# Mutating a nanobody against the toxin ParE1/3/4

The target was the toxin ParE1/3/4 from Rhizobiaceae, possibly a single domain of it: MTGRYSILYLPEAVRELIDIHDMIAAYAGIHIAGQKLADIEAVTKRLAEMPYKAPIRDGFPSGLRTIPAGQKAVICFTVDDEEQTVRIVAISYAGSDWMSKARDRLESFR

The starting binder was a 114-residue nanobody: QVQLVESGGGLVQVGGSLRLSCVVSGSELFYIGVGWYRQAPGKRREMVADILMAGSTNYAGSVKGRFTISRDNAKKTSYLQMNNVKPEDTGVYYCRLLTGGDYWGQGTQVTVSS

A model of the two together, with the target as the first chain:
């Protein structure tokens, strides 16, 4: 029934994951940082099964979608049906400005 | 400078097992995630399995329960254990960093024979 989509991160989103991990580790320790990344990954894993769960956000190009991941993170992504891929465009943590980042990154798509 | 090298492909009988390896060099991005894909002749490349930074795994429905993805962070190597292989598993297997940079290996051929 359900298809499985690949997950790909834009390079900027990869850096955000690393930065989020390092920030949390500095304040709360490695164990808690790992748990928070696992929470983000759990949401990402569900997107591979159900990529259309979150609606497209108005005002963004290329069909941007967002979904909360825990209390402090927002995952910004697009769905490419031709490649069966969920592309993670940005990951915001603790109120960082994901709207501007996601817009800039989406406009860099060809 | 980033290189991904697949190995371990070859001929395997239906119902047999094979382990593929993907060694990644020149990138610290290995830890974010690695994916395995395959392409049969005349078909598009399809996802087989991936493993993410905290260890979450995904599998295509056609391989779930038969294939296992794993990694060794110290060796920057991902493994794909293929058990109970079927003729439809025949194809070129590629590994990939799960980034938007389209980093792929050259592939390793797996051929399942009766």
């Amino acid at each position: 029934m359900t298809g499985r989509y690949s997950i790909l991160y834009l390079p900027e989103a990869v850096r955000e994951l690393i930065d989020i991990h390092d920030m949390i580790a500095a304040y709360a320790g490695i164990h808690i940082a790992g748990q928070k990344l696992a929470d983000i990954e759990a949401v990402t894993k569900r997107l591979a099964e159900m990529p259309y769960k979150a609606p497209i956000r108005d005002g963004f190009p290329s069909g941007l979608r967002t979904i909360p991941a825990g209390q402090k993170a927002v995952i910004c992504f697009t769905v490419d049906d031709e490649e069966q891929t969920v592309r993670i465009v940005a990951i915001s943590y603790a109120g960082s400005d994901w709207m501007s980042k996601a817009r800039d990154r989406l406009e860099s798509f060809r | 400078q980033v290189q991904l090298v697949e190995s371990g492909g070859g001929l395997v009988q239906v119902g047999g097992s094979l382990r593929l390896s993907c060694v990644v060099s020149g990138s610290e991005l290995f830890y974010i995630g690695v994916g395995w894909y395959r392409q049969a002749p005349g078909k598009r490349r399809e996802m087989v399995a991936d493993i993410l930074m905290a260890g979450s795994t995904n599998y295509a429905g056609s391989v779930k329960g038969r294939f296992t993805i794993s990694r060794d962070n110290a060796k920057k190597t991902s493994y794909l254990q293929m058990n109970n292989v079927k003729p439809e598993d025949t194809g070129v297997y590629y590994c990939r960093l799960l980034t938007g940079g389209d980093y792929w290996g050259q592939g390793t051929q797996v051929t399942v024979s009766s």

The site on the target spanned helical residues (P11, V14, L17, I18, L37, A38, E41, T44, K45, A48), a strand (S6, I7, L8, Y9) and loop residues (T2, R4, L10, E82). Nanobody positions are numbered sequentially along the chain, not by an antibody scheme.

Every structure and binding outcome here is a computer prediction, with nothing measured in the lab. Each variant was built on the best design so far, the current lead, and compared with it. The first lead was the starting nanobody, which the model could not place reliably on the target.

## 1. A54V

A54V added bulk to the binder's CDR2, where the alanine had no dependable contacts. Computed binding went down, and the mutation was dropped. The valine variant could not be placed reliably either, so contacts offered no explanation.

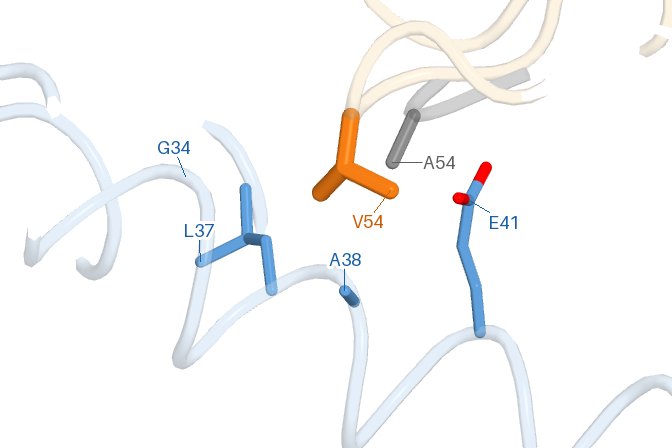
A54V near target L37, A38 and E41, with the old side chain in gray, the new one in orange and target residues in blue. Here and below, any dashes link polar atoms that lie close in one sampled model; the text follows the consensus of the predictions, so the two can differ.

## 2. M53F

Next door, the binder's M53, also without established contacts, became phenylalanine. The calculation favored this variant, and it became the current lead.

A credible complex emerged, with F53 resting against target L37 and its backbone hydrogen-bonding to target E41. A rigid aromatic ring may have settled on this hydrophobic helix surface more readily than flexible methionine.

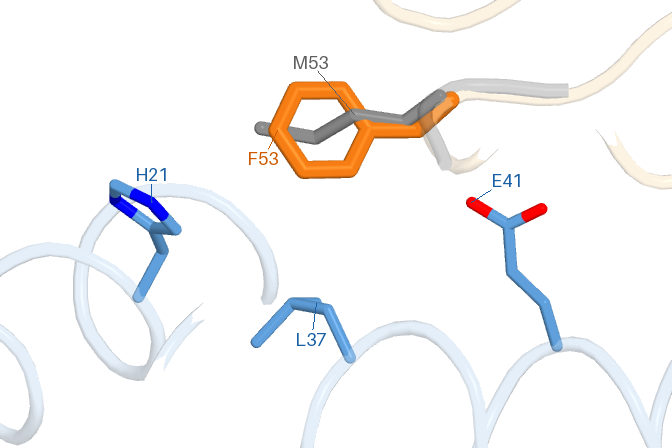
M53F with target H21, L37 and E41.

## 3. L52V

L52V shortened a CDR2 side chain that lay against target E41. Computed binding fell sharply, and the lead kept its leucine. The variant had no reliable placement, perhaps because valine was too short to reach the helix.

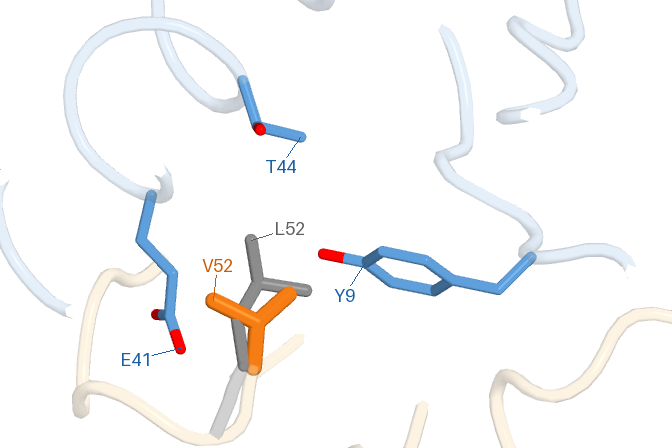
L52V with target Y9, E41 and T44.

## 4. A54L

In the current lead, A54 touched target A38 and E41, and hydrogen-bonded to E41 through its backbone. It was changed to leucine. Computed binding went up, making this the new lead.

L54 kept those contacts and reached target L37 as well. Elsewhere, binder L52 gained target T44, while binder N58 eased away from target R4. The longer side chain probably covered more hydrophobic surface. Valine, shorter and branched near the backbone, had been tried without F53, so the two results were not directly comparable.

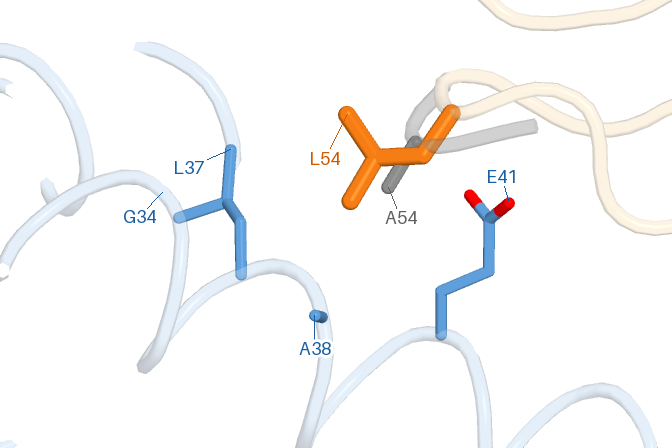
A54L with target L37, A38 and E41.

## 5. N58Y and R96Q

N58Y enlarged a CDR2 residue that only grazed target R4, I7, K45 and A48. R96Q removed the charge from a CDR3 residue lying against target L8. The pair was strongly disfavored by the calculation and set aside.

No dependable complex remained. Crowding at 58, lost packing at 96, or both could have been responsible.

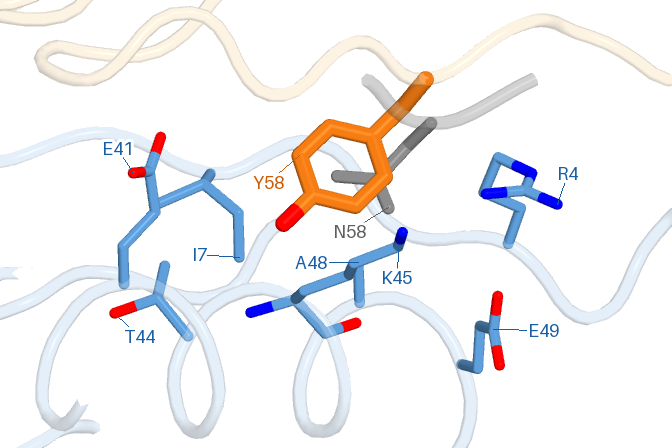
N58Y with target R4, I7, K45 and A48.

## 6. L98N

The binder's L98, in CDR3, formed a backbone-to-backbone hydrogen bond with target Y9. Swapping it for asparagine left computed binding essentially level, and the lead stood. N98 made the same bond, suggesting that the main chain mattered more here than the side chain.

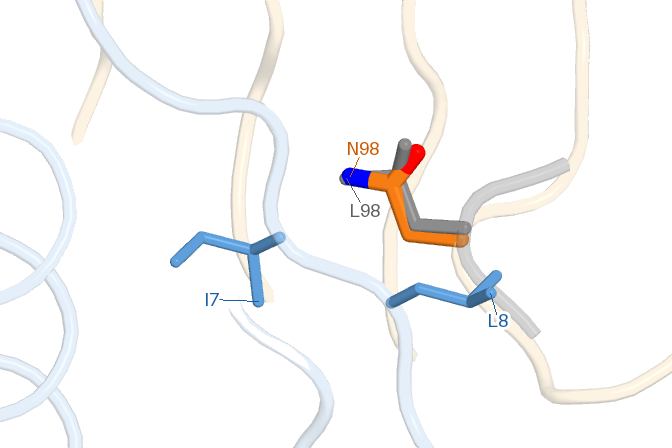
L98N beside target I7 and L8.

## 7. I32L and S56G

I32L reshaped a CDR1 side chain that touched target Y9, V14 and I18. S56G stripped a CDR2 serine that sat against target E41 and hydrogen-bonded to it through both backbone and side chain. Computed binding dropped steeply, and neither mutation was kept.

The model could no longer settle on a complex. Losing the serine hydroxyl was a plausible cause, but so was a poorer fit at 32.

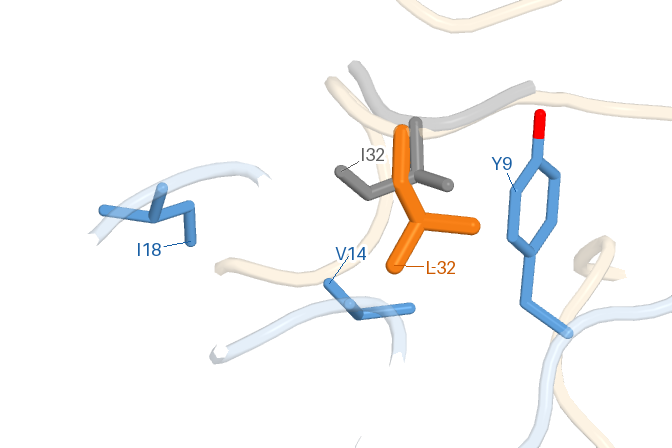
I32L with target Y9, V14 and I18.

## 8. F53G and S56Q

F53G removed the ring that now lay on target L17 and L37, at a position whose backbone bonded to E41. S56Q lengthened E41's serine partner. The calculation heavily disfavored the combination, so the lead was unchanged.

No reliable binding position was found. Deleting the ring likely cost hydrophobic packing, though glutamine may have contributed to the loss.

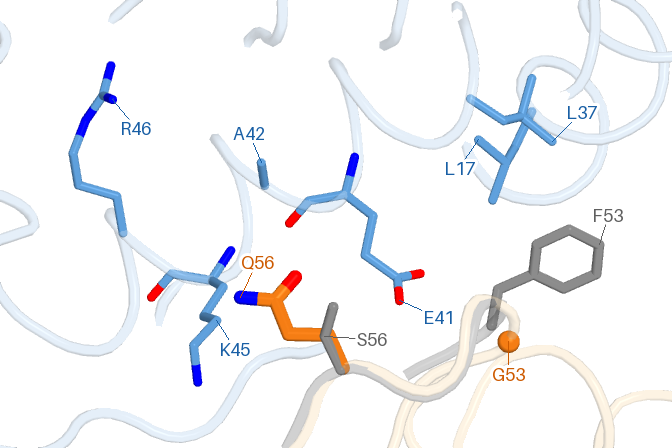
F53G and S56Q with target L17, L37, E41 and K45.

## 9. L54P

Proline replaced the binder's L54, which covered target L37, A38 and E41 and made a backbone hydrogen bond to E41. Computed binding plunged, and leucine stayed.

The variant lacked a trustworthy placement. Proline has no backbone NH to offer a carboxylate and restricts loop shape, either of which could have undone the hold on E41.

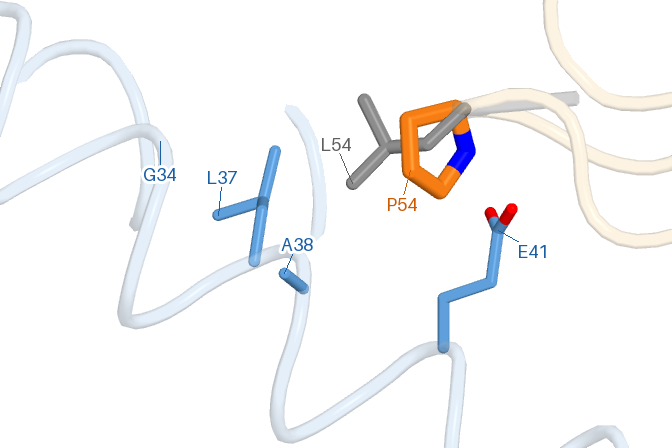
L54P with target L37, A38 and E41.

## 10. N58W

The binder's N58, in light contact with target R4, I7, K45 and A48, became tryptophan. This was strongly disfavored by the calculation and discarded.

As with the variant carrying tyrosine here, no convincing complex formed. Those light contacts may have marked a gap too narrow for a large ring.

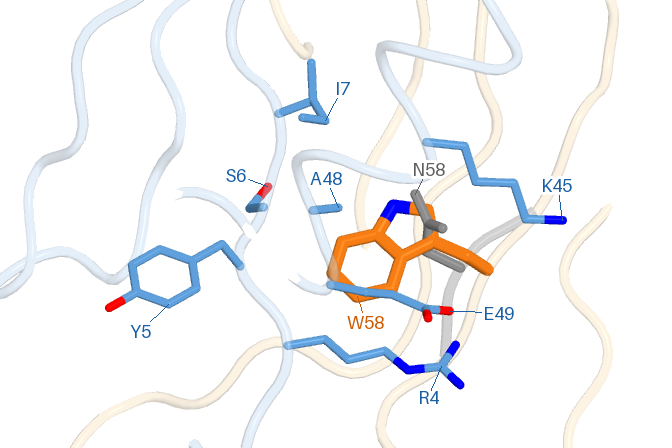
N58W with target R4, I7, K45 and A48.

## 11. L52K

L52K put a positive charge where the binder's leucine rested on target E41 and T44. Computed binding went far down, leaving the lead in place.

The model found no dependable arrangement. A salt bridge to E41 might seem attractive, but lysine would give up leucine's compact hydrophobic shape and bring its charge near target K45.

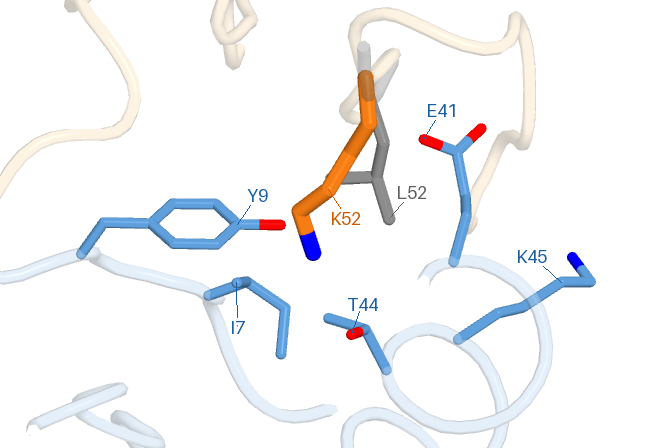
L52K with target E41, T44 and K45.

## 12. T57A

T57A trimmed a CDR2 residue whose backbone hydrogen-bonded to target K45. The calculation was largely indifferent, and the lead retained threonine. Alanine preserved the bond, which apparently needed no help from the side chain.

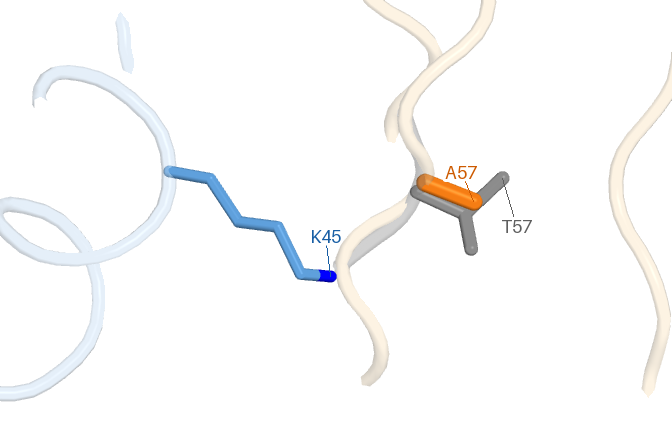
T57A with target K45.

## 13. L52I and S56G

L52I moved the branch point of the side chain touching target E41 and T44, while S56G removed the hydroxyl bonded to E41. Together they sent computed binding sharply down, and both were dropped.

The complex was still well defined. I52 kept both contacts, and binder F53 even gained target Y9, I40 and E41. G56 retained its backbone bond to E41 but lost the side-chain bond and packing. That loss may have outweighed the gains, although isoleucine could not be cleared.

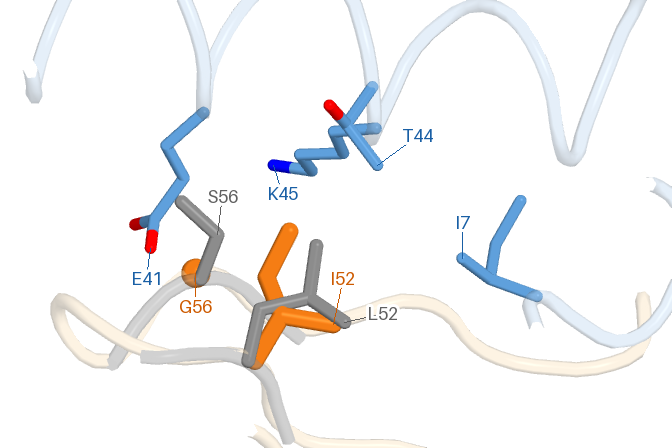
L52I and S56G with target E41, T44 and K45.

## 14. L29Q

In CDR1, the binder's L29 only brushed target V14, and it was changed to glutamine. Computed binding hardly moved, so the lead stood. Q29 brushed V14 too, and so faint a contact probably made polarity unimportant.

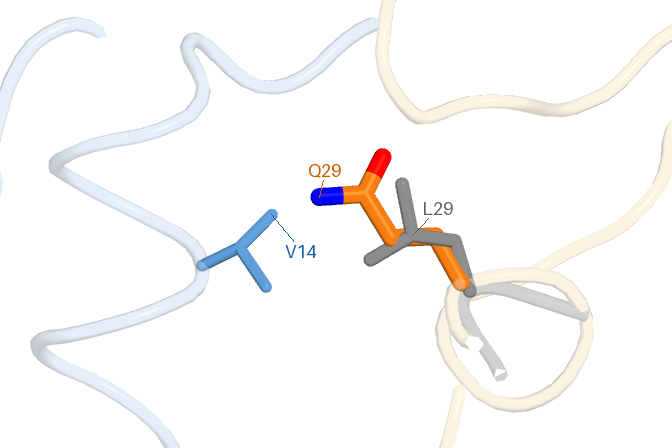
L29Q with target V14.

## 15. Y59F

Y59F removed the hydroxyl from a CDR2 residue whose backbone hydrogen-bonded to target R4. The variant was neither favored nor disfavored by the calculation and was not adopted. F59 held the same bond, so the hydroxyl seemed dispensable.

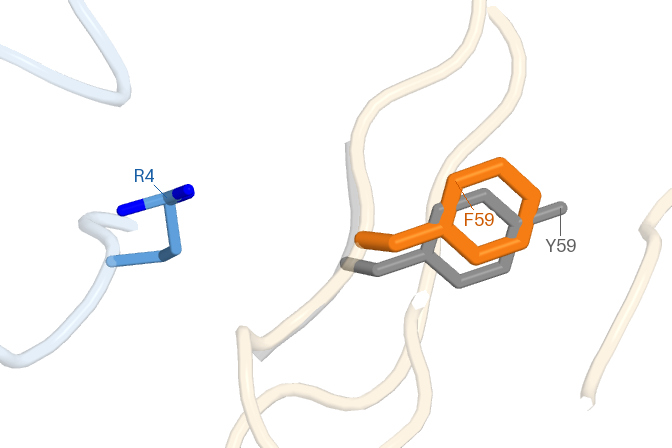
Y59F with target R4.

## 16. G33P and T99I

G33P altered a CDR1 glycine with no consistent target contact. T99I altered a CDR3 threonine that skimmed target L8 and Y9. Computed binding rose greatly, and the double mutant became the current lead.

P33 sat against target Y9, and I99 against P11 and V14. Binder L52 traded target T44 for K45, F53 gained V14, and binder I32 lost Y9 and V14. Both new side chains plausibly improved hydrophobic coverage, and proline may have stiffened CDR1. Neither was tested alone, so the credit belonged to the pair.

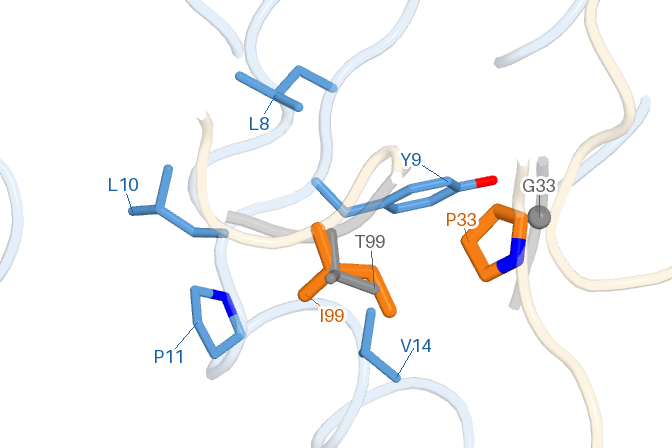
G33P and T99I with target Y9, P11 and V14.

## 17. S56H

Histidine replaced the binder's S56, which touched target E41 and K45 and hydrogen-bonded to E41 through backbone and side chain. The calculation disfavored it, and serine stayed.

H56 kept all those interactions and added target A42, so the contacts did not explain the decline. Serine may simply have fitted beside E41 with better geometry.

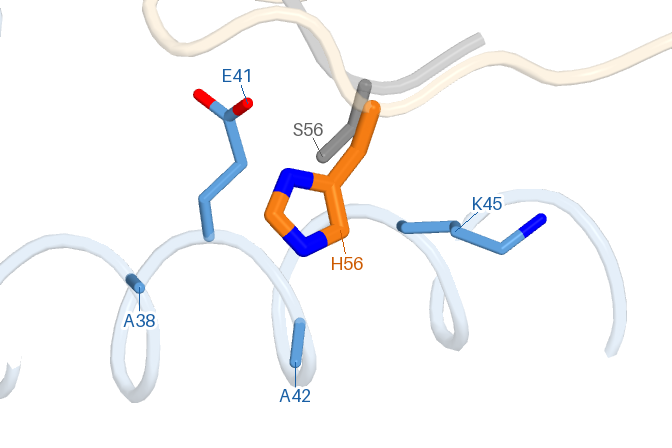
S56H with target E41, A42 and K45.

## 18. L52K and L98F

L52K placed lysine where the binder's leucine now touched target I7, E41 and K45. L98F enlarged the residue whose backbone paired with target Y9. Computed binding fell a long way, and the lead was retained.

No reliable complex remained. L52K alone had done the same to an earlier lead, making it the likelier cause, while the effect of L98F stayed unknown.

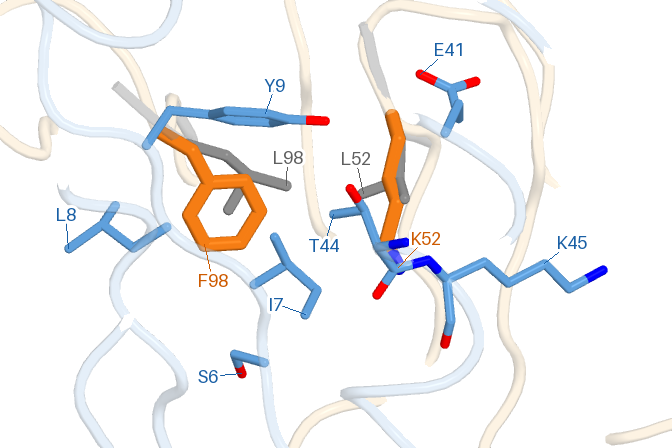
L52K and L98F with target I7, Y9, E41 and K45.

## What this target wants from a binder

The best design carried G33P, M53F, A54L and T99I: QVQLVESGGGLVQVGGSLRLSCVVSGSELFYIPVGWYRQAPGKRREMVADILFLGSTNYAGSVKGRFTISRDNAKKTSYLQMNNVKPEDTGVYYCRLLIGGDYWGQGTQVTVSS

Its modelled interface was well defined, and its computed binding was far above that of the start.

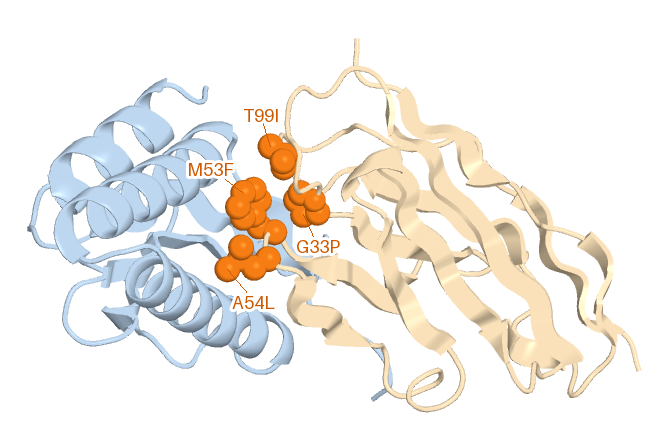
The final complex, with the target in pale blue, the binder in pale orange and the mutated side chains as orange spheres.

The predictions favored a CDR2 fitted closely around target E41, which hydrogen-bonded to the backbone of binder residues 53 through 56 and to the S56 side chain. Around that polar center, they favored leucine at 52 against target I7, E41 and K45, phenylalanine at 53 against V14 and L17, and leucine at 54 against L37 and A38. They also favored the nonpolar pair P33 and I99, covering target Y9, P11 and V14.

Main-chain bonds supplied further anchors: binder L98 and G100 to target Y9, T57 to K45, and Y59 to R4. The single substitutions tried at 57, 59 and 98 made little computed difference, as did glutamine at 29. In the framework, binder Y37 bonded to target S6 and R44 to the backbone of E82, while K64 sat near the like-charged target R4. None of these three was varied.

The predictions argued against valine or lysine at 52, proline at 54 and a bulky ring at 58. Every variant that replaced S56 also lost computed binding, though only histidine was tested alone. Overall, they favored preserving the hydrogen bonds to E41 and Y9 and covering the nearby hydrophobic surface with well-fitting nonpolar side chains.